# Binding an acidic helix and its neighboring loop on a KHA domain

A surface lined with carboxylates is awkward to cover: each acid that loses its water needs a polar partner, while nearby hydrophobic groups need nonpolar company. The site considered here, on a KHA domain-containing protein from asterids, poses this problem to a nanobody with a glutamate-rich helix and a loop of mixed character.

Target sequence: MMAEKAYKRKCTVYPFHPWDRKDNTKHGVVLWVPHSIEALVESAVEHLKVSMDSFLFLTEDAAKILDVNMICDNQKLYLITESQ

Starting nanobody: QVQLVESGGGLVQTGGSLRLSCAASGRTDSLYKVGWFRQAPGKEREFVSSISWRVGNTFYANSVKGRFTISRDNAKNTVYLQMNSLKAEDTAVYYCAAATKIVSSSEFEEKADYWGQGTQVTVSS

Folding the sequences together gives this model.
């Protein structure tokens, strides 16, 4: 019998590209997944204490996450600045 | 370019309230964060509160949390700082600031692109 409550989702956000092995000394932050991708980036930059001109969230496979509804509980996300 | 104009400062007794306004004009669609800093005589300028321009997330310095509320009127491109339960230590010039970058509160002062002229708040006992 399953008894787990899943009212909220958490993700872990890292401030580097998922394939950048040399940047593994930076720690990620665990965040509640909010209702929009814009709210997620703001929470992420606040807790990571960074700034950026633009943003993109990637999965471990470097696939783009554009909608928070595609984020699974306990998912790792990689926040990068997209070049113009 | 963006221009910021503060208003609403004044003299108020301890325990009183004031509401500051920061009217933004110009290319306001370029903003990500707007907020308030304050500077008392002989002290360094310090962060008070900020609001994300598009999302509406709010952030507060520990010294004002629970007493101050930041909000935005989207139709007027104006940010408000409602200051309640004012103390003598809240006496300062309050500055509105805005950034075009997505910035943390800790980087906001350094990365802010636009600043208002300031409005004086004086809290007397």
């Amino acid at each position: 019998m399953m008894a787990e409550k899943a009212y909220k989702r958490k993700c872990t956000v890292y401030p580097f590209h998922p394939w950048d092995r040399k940047d593994n000394t930076k720690h990620g932050v665990v965040l509640w997944v909010p209702h929009s991708i814009e709210a997620l980036v703001e929470s992420a930059v606040e807790h990571l204490k960074v700034s950026m001109d633009s943003f993109l969230f990637l999965t471990e496979d470097a696939a783009k996450i554009l909608d928070v509804n595609m984020i699974c509980d306990n998912q790792k996300l990689y926040l990068i600045t997209e070049s113009q | 370019q963006v221009q910021l104009v503060e208003s609403g400062g004044g003299l108020v007794q301890t325990g009183g309230s004031l509401r500051l306004s920061c009217a933004a004009s110009g290319r306001t669609d370029s903003l990500y964060k707007v907020g308030w800093f304050r500077q008392a005589p002989g002290k360094e300028r310090e962060f008070v509160s900020s609001i994300s321009w598009r999302v509406g997330n709010t952030f507060y310095a520990n010294s004002v949390k629970g007493r101050f509320t930041i909000s935005r009127d989207n139709a007027k491109n104006t940010v408000y700082l409602q200051m309640n339960s004012l103390k003598a230590e809240d006496t300062a010039v309050y500055y509105c600031a805005a950034a075009t970058k997505i910035v943390s509160s800790s980087e906001f002062e350094e990365k802010a692109d636009y600043w208002g002229q300031g409005t004086q708040v004086t809290v007397s006992s």

All structures and binding changes here come from computation, and none from bench measurements. Numbering is sequential along each chain and follows no antibody scheme.

At the start, the binder's CDR2 lies along the helix, with V55 against target E38 and A39, S52 hydrogen bonded to target E42, and F59 against target E46. CDR3 spans helix and loop, setting I102 among target V41, V45, M52 and F55 and pairing K101 with target D53. Each candidate is built on the best design so far, the incumbent, and compared with it.

## CDR2 and the loop-facing part of CDR3

R54->G ranks worse than the starting design, which stays the incumbent. Neither arginine nor glycine holds a steady contact here, although the candidate brings binder N57 against target E42 and binder I102 against target S54. These contacts do not explain the loss.

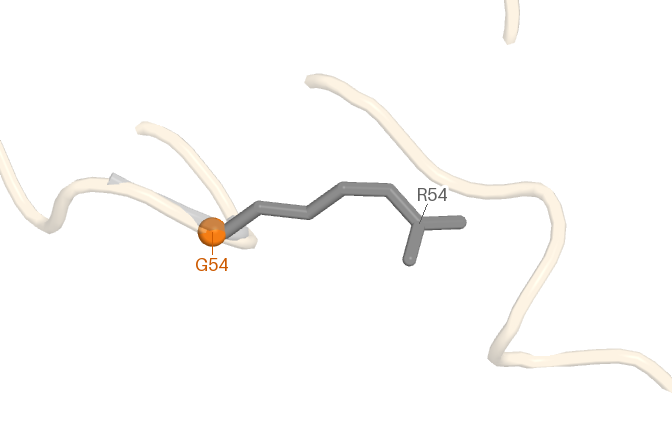
R54->G, with the old side chain in gray and the new residue in orange; target residues, blue in close-ups, are too distant to be drawn. In every panel, a dashed line is a polar contact in that particular model; the text follows the consensus of the predictions, so the two can differ.

S52->G, S105->Y and S106->R together make a far poorer predicted binder, and the candidate is dropped. In the incumbent, S52 hydrogen bonds to target E42, S105 to target E46, and S106 grazes target K49. The candidate cannot be placed reliably on the target. Losing small hydroxyl partners for the glutamates is a plausible cause, but no swap is isolated.

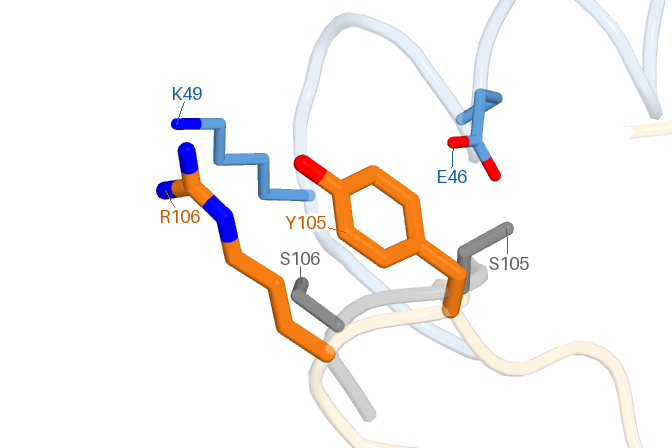
S105->Y and S106->R near target E46 and K49, with the candidate laid onto the earlier design's pose.

With R54->G, N57->Y and E107->L, the predicted effect is positive. Binder Y57 rests against target E42, which the asparagine only brushes. L107 gives up the glutamate's hydrogen bonds to target S51 but stays against target V50, a natural neighbor for leucine. G54 has no steady contact. Binder I102 trades target V41 for S54, while binder S104 and K111 reach target V45 and S51, respectively. Since R54->G alone ranks worse, the gain probably involves one or both of its companions. All three swaps are carried forward.

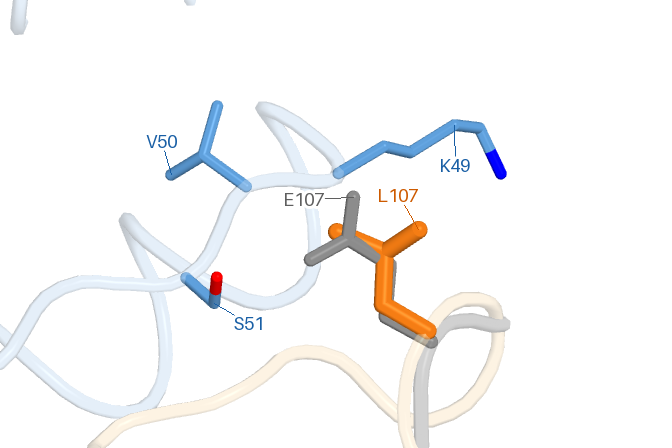
E107->L beside target K49, V50 and S51.

V103->I is computed to be unfavorable, so valine stays. Both side chains lie against target S51, and the extra carbon finds no new partner. The contacts offer no clear reason for the difference.

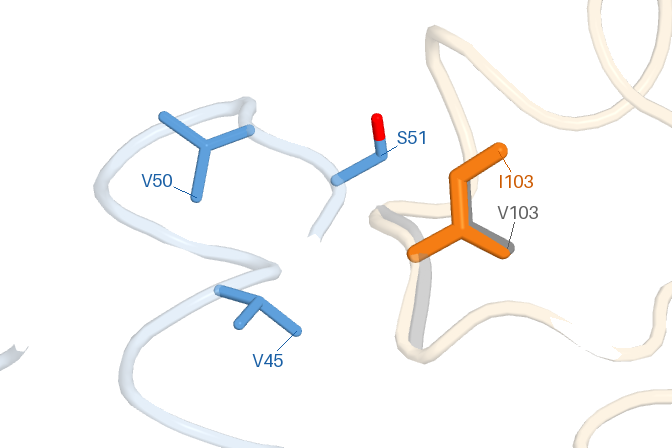
V103->I with target V45, V50 and S51.

## CDR1 at the edge of the helix

Y32->R is predicted to bind more tightly and joins the incumbent. Arginine, like tyrosine, only skims target E42. Elsewhere, binder I102 returns from target S54 to V41, and binder S52 loses its hydrogen bond to target E42. A positive charge near an acidic surface may help at a distance, but no direct contact establishes this.

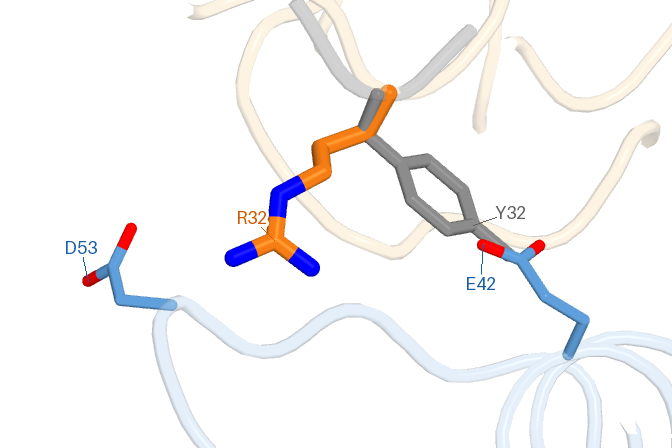
Y32->R near target E42 and D53.

## The helix face and the hydrophobic patch

The candidate with V55->Y, I102->N and L107->P ranks far worse and is set aside. It has no dependable bound structure. In the incumbent, V55 covers target E38, A39 and E42, I102 sits in the patch formed by target V41, V45, M52 and F55, and L107 meets target V50. A polar amide may suit that patch poorly, and proline may distort CDR3, but their effects cannot be separated.

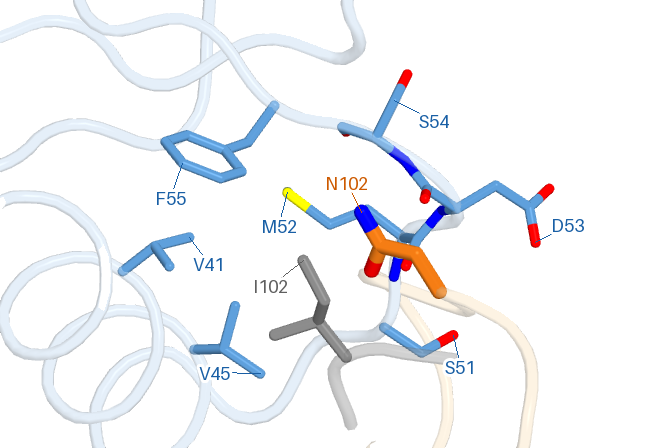
I102->N laid onto the earlier design's pose, among target V41, V45, S51, M52, D53, S54 and F55.

Pairing V55->Y with Y57->S leaves the ranking about the same, and neither is kept. Binder Y55 still covers target E38 and A39, and its backbone now hydrogen bonds to target E42. S57 loses the ring's contacts with target A39 and S43 but also gains a hydrogen bond to E42. The changes may offset each other. Tyrosine is tolerable at binder position 55 here, which casts more suspicion on the previous candidate's other swaps.

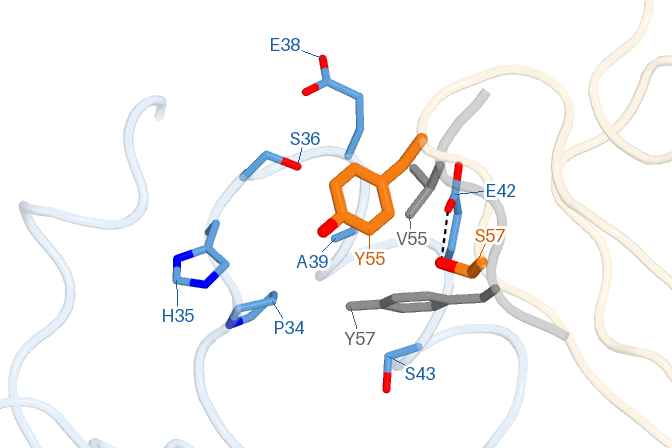
V55->Y and Y57->S alongside target E38, A39, E42 and S43.

F59->Y is computed to be roughly neutral, and the incumbent keeps phenylalanine. Either ring leans on target E46, and the added hydroxyl makes no hydrogen bond to the target.

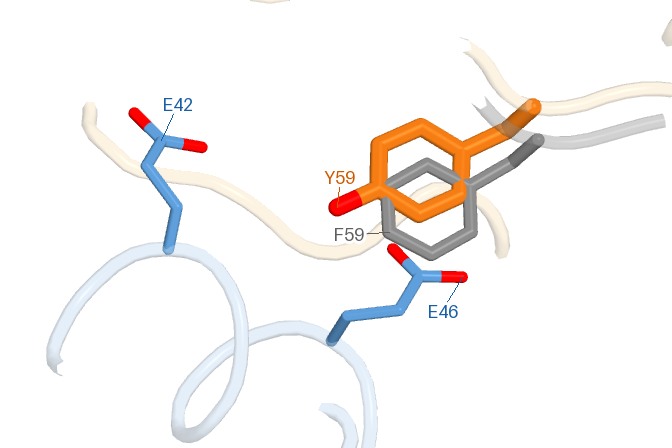
F59->Y next to target E42 and E46.

Combining Y57->F, F59->Y and S105->D gives a poorer predicted binder, so the incumbent stands. Binder F57 keeps target A39 and E42 but loses S43. D105 retains the backbone hydrogen bond to target E46, yet puts a negative charge where serine's hydroxyl bonds to that acid. Repulsion is a reasonable suspect, since F59->Y alone is neutral, though Y57->F may contribute. A new salt bridge from binder K33 to target E46 and a restored bond from binder S52 to target E42 do not rescue the candidate.

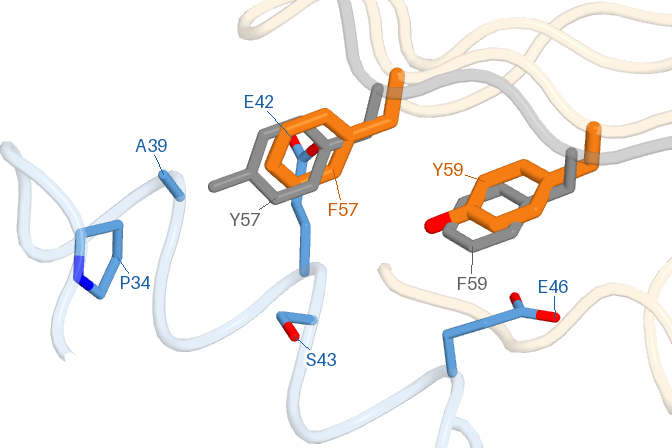
Y57->F and F59->Y with target P34, A39, E42, S43 and E46.

V55->F with I102->F ranks better, and both swaps enter the incumbent. Binder F102 touches target V41, E42, V45 and F55, giving up isoleucine's packing against M52 while keeping the backbone hydrogen bond to it. Binder F55 narrows its packing to target A39 and bonds to E42 through its backbone. Binder S52 and G54 also gain hydrogen bonds to target E42, and binder K33 forms a salt bridge with target E46, although binder S104 leaves target V45. The rings may seat the nanobody more snugly on the helix, but neither can take sole credit.

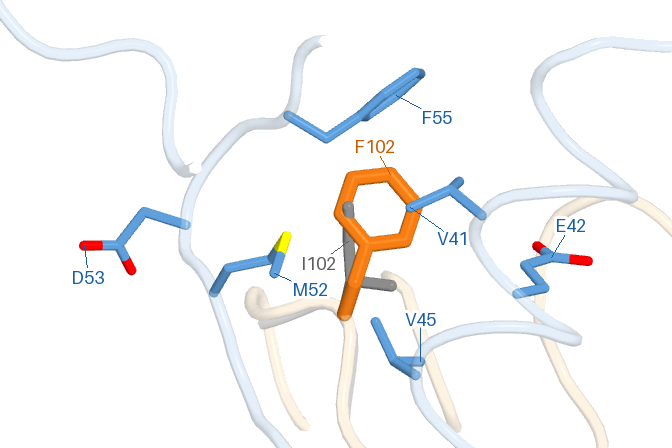
I102->F among target V41, E42, V45, M52, D53 and F55.

The predicted effect of Y57->T with F102->I is negative, and the pair is discarded. Binder T57 hydrogen bonds to target E42 but lacks tyrosine's reach to target A39 and S43. I102 regains packing against target M52 and loses E42. The salt bridge from binder K33 and the backbone bond from binder G54 also disappear, suggesting that the smaller side chains support the helix contacts less well.

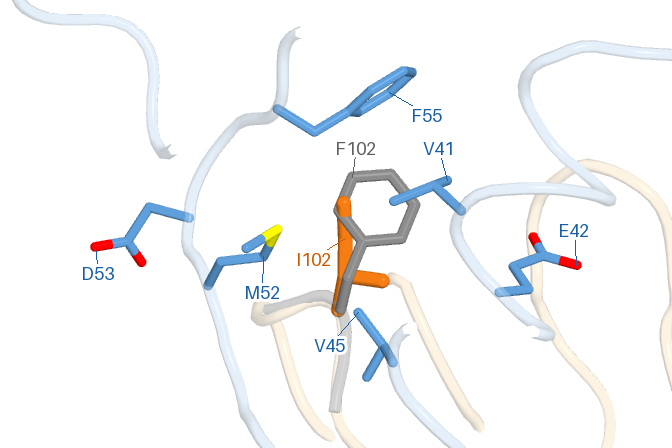
F102->I with target V41, E42, V45, M52, D53 and F55.

A candidate carrying F55->L, Y57->S and F102->I is predicted to bind more weakly and is not kept. Binder L55 lies over target E38, A39 and E42 without the backbone hydrogen bond, S57 only bonds to target E42, and I102 reaches just target V45 and M52. Binder K33 again loses its salt bridge. The aromatic rings seem useful as a group, though their separate shares are unknown.

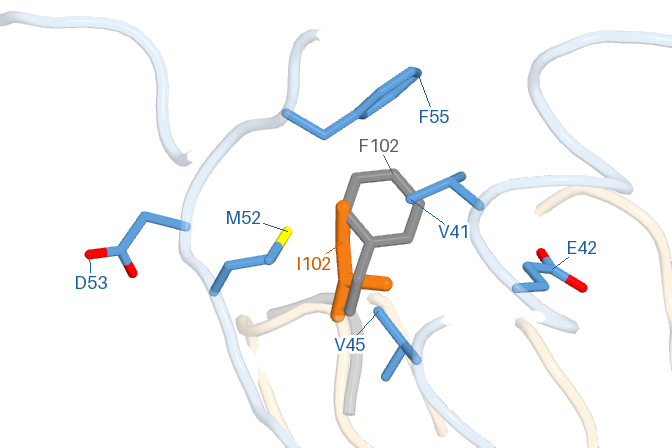
F102->I in this candidate, surrounded by target V41, E42, V45, M52, D53 and F55.

## The target loop and the adjoining helix

K101->R ranks about level with the incumbent, which keeps lysine. Arginine preserves the salt bridge to target D53 while losing lysine's packing against it, so either cation appears to serve.

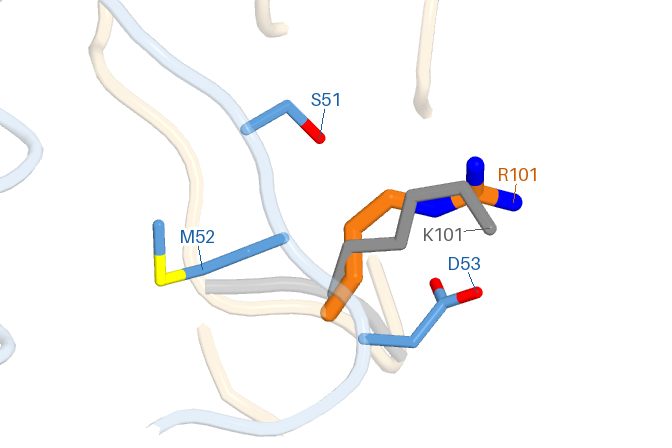
K101->R beside target S51, M52 and D53.

L107->F makes a poorer predicted binder, and leucine stays. The ring keeps the contact with target V50 and extends to target K49. The contacts do not account for the decline, but they show that touching more of the target need not improve a design.

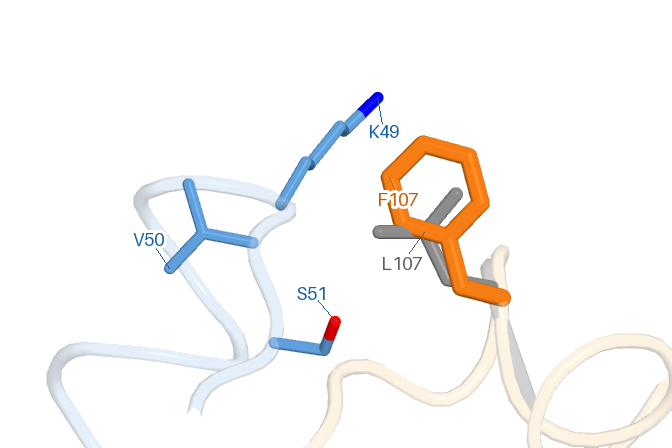
L107->F near target K49, V50 and S51.

Together, Y57->I, V103->L and S105->H are computed to be unfavorable, and none is adopted. Binder I57 still meets target E42 and S43 but loses target A39, including tyrosine's hydrogen bond to its backbone. L103 stays against target S51, and H105 reproduces serine's hydrogen bonds to target E46. The visible loss is at binder position 57, though added bulk at the other sites could also matter.

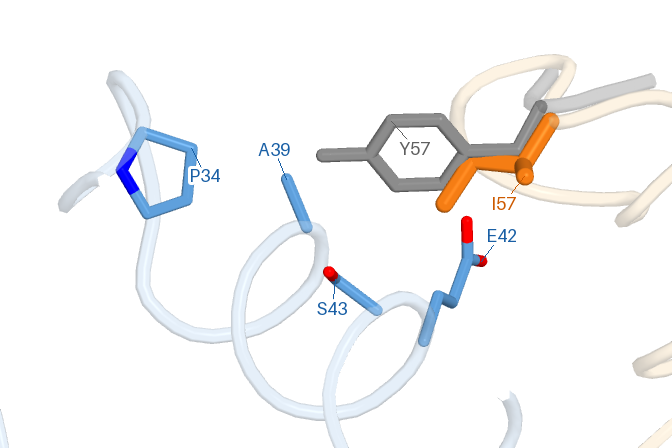
Y57->I with target P34, A39, E42 and S43.

F55->L plus V103->M has a large negative predicted effect, leaving the incumbent in place. Binder M103 touches target S51 as valine does, while L55 gains target E38 and loses the backbone bond to E42. Binder G54 and F102 also lose contact with target E42, and binder Y57 no longer rests against target A39. New contacts from binder K101 and L107 to target M52 and S51, respectively, hint at a shift from helix toward loop, which either swap could drive.

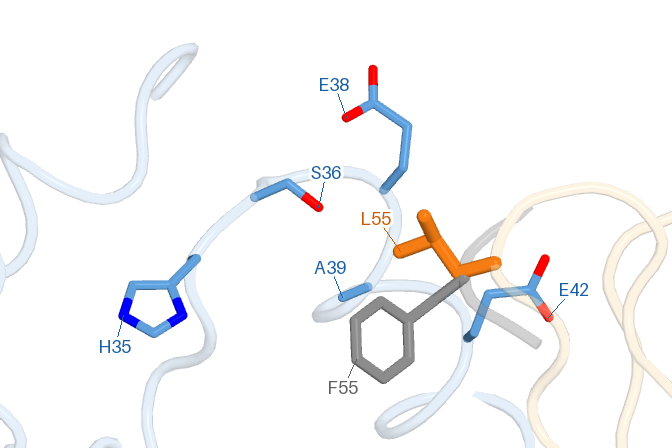
F55->L alongside target H35, S36, E38, A39 and E42.

S104->K is predicted to bind far more weakly and is rejected. The incumbent's serine nestles against target E46 and K49 while its backbone pairs with that of target V50. With lysine, no trustworthy bound arrangement emerges. Although target E46 offers an opposite charge, the long side chain probably lacks room, and target K49 may repel it.

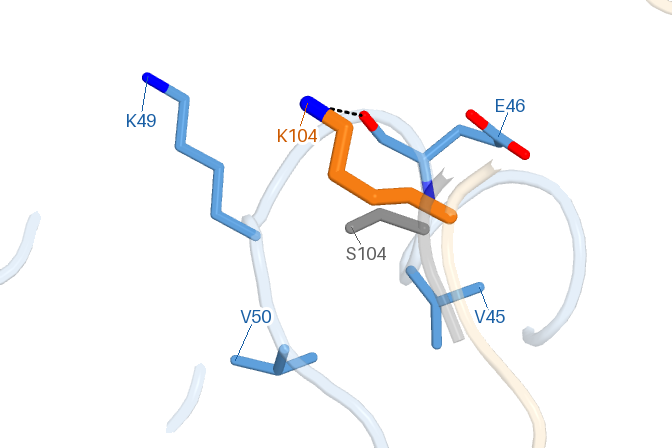
S104->K among target V45, E46, K49 and V50.

## Around the target's acidic side chains

S52->Y with F55->H ranks far worse, so the incumbent is unchanged. Binder Y52 replaces serine's hydrogen bond to target E42 with one to that residue's backbone, and also reaches target V45 and E46. H55 makes the same contacts as phenylalanine. Binder Y57 and F102, however, both lose their packing against target E42. The tyrosine may crowd its neighbors away, though a cost from histidine cannot be excluded.

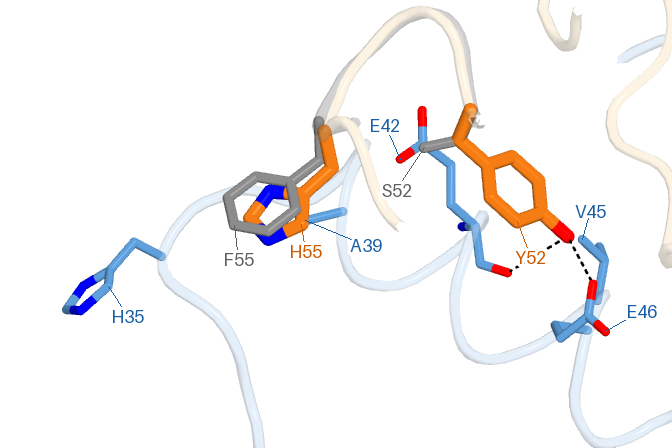
S52->Y and F55->H with target H35, A39, E42, V45 and E46.

Y57->I and K101->F yield a far poorer predicted binder, and neither is carried forward. Binder I57 again loses target A39. F101 spreads over target S51, M52 and D53 but cannot form lysine's salt bridge. Binder F55 gains target S36, E38 and E42, while binder K111 leaves target S51. Covering target D53 without a countercharge is a likely penalty, although that swap is not tested alone.

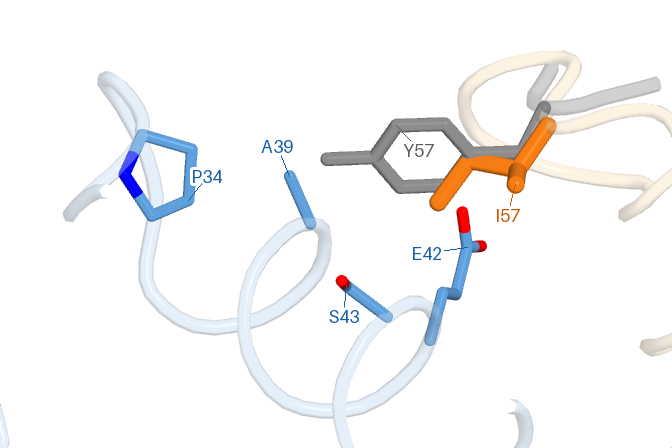
Y57->I in this candidate, near target P34, A39, E42 and S43.

## The whole interface

The best design carries Y32->R, R54->G, V55->F, N57->Y, I102->F and E107->L. It ranks far better than the start, and its interface is predicted with confidence.

Final sequence: QVQLVESGGGLVQTGGSLRLSCAASGRTDSLRKVGWFRQAPGKEREFVSSISWGFGYTFYANSVKGRFTISRDNAKNTVYLQMNSLKAEDTAVYYCAAATKFVSSSLFEEKADYWGQGTQVTVSS

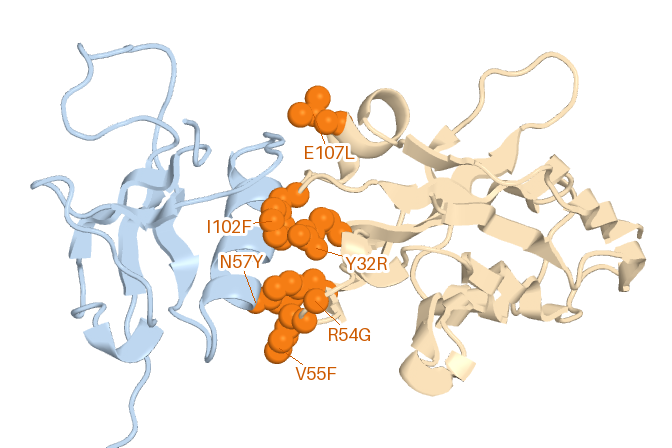
The whole final complex, with the target in pale blue, the binder in pale orange, and side chains that differ from the start as orange spheres.

Along the helix, the predictions favor aromatic cover combined with polar partners for the acids. Binder F102 occupies the hydrophobic patch, F55 and Y57 lie over target A39, and either phenylalanine or tyrosine at binder position 59 covers target E46. Binder S52 and the backbone of G54 and F55 bond to target E42, while binder K33 and S105 engage target E46. Arginine is favored over tyrosine at binder position 32, despite little direct contact.

Along the loop, the predictions favor a binder with lysine or arginine at 101 for target D53, valine at 103, a small serine at 104 and leucine at 107, with the backbone paired to target V50 and M52.

Single swaps argue against isoleucine at binder position 103, lysine at 104 and phenylalanine at 107, and against glycine at 54 on its own. Combined swaps argue, less decisively, against replacing serine at 52, putting an acid or a ring at 105, removing the charge at 101, or giving up the rings at 55, 57 and 102.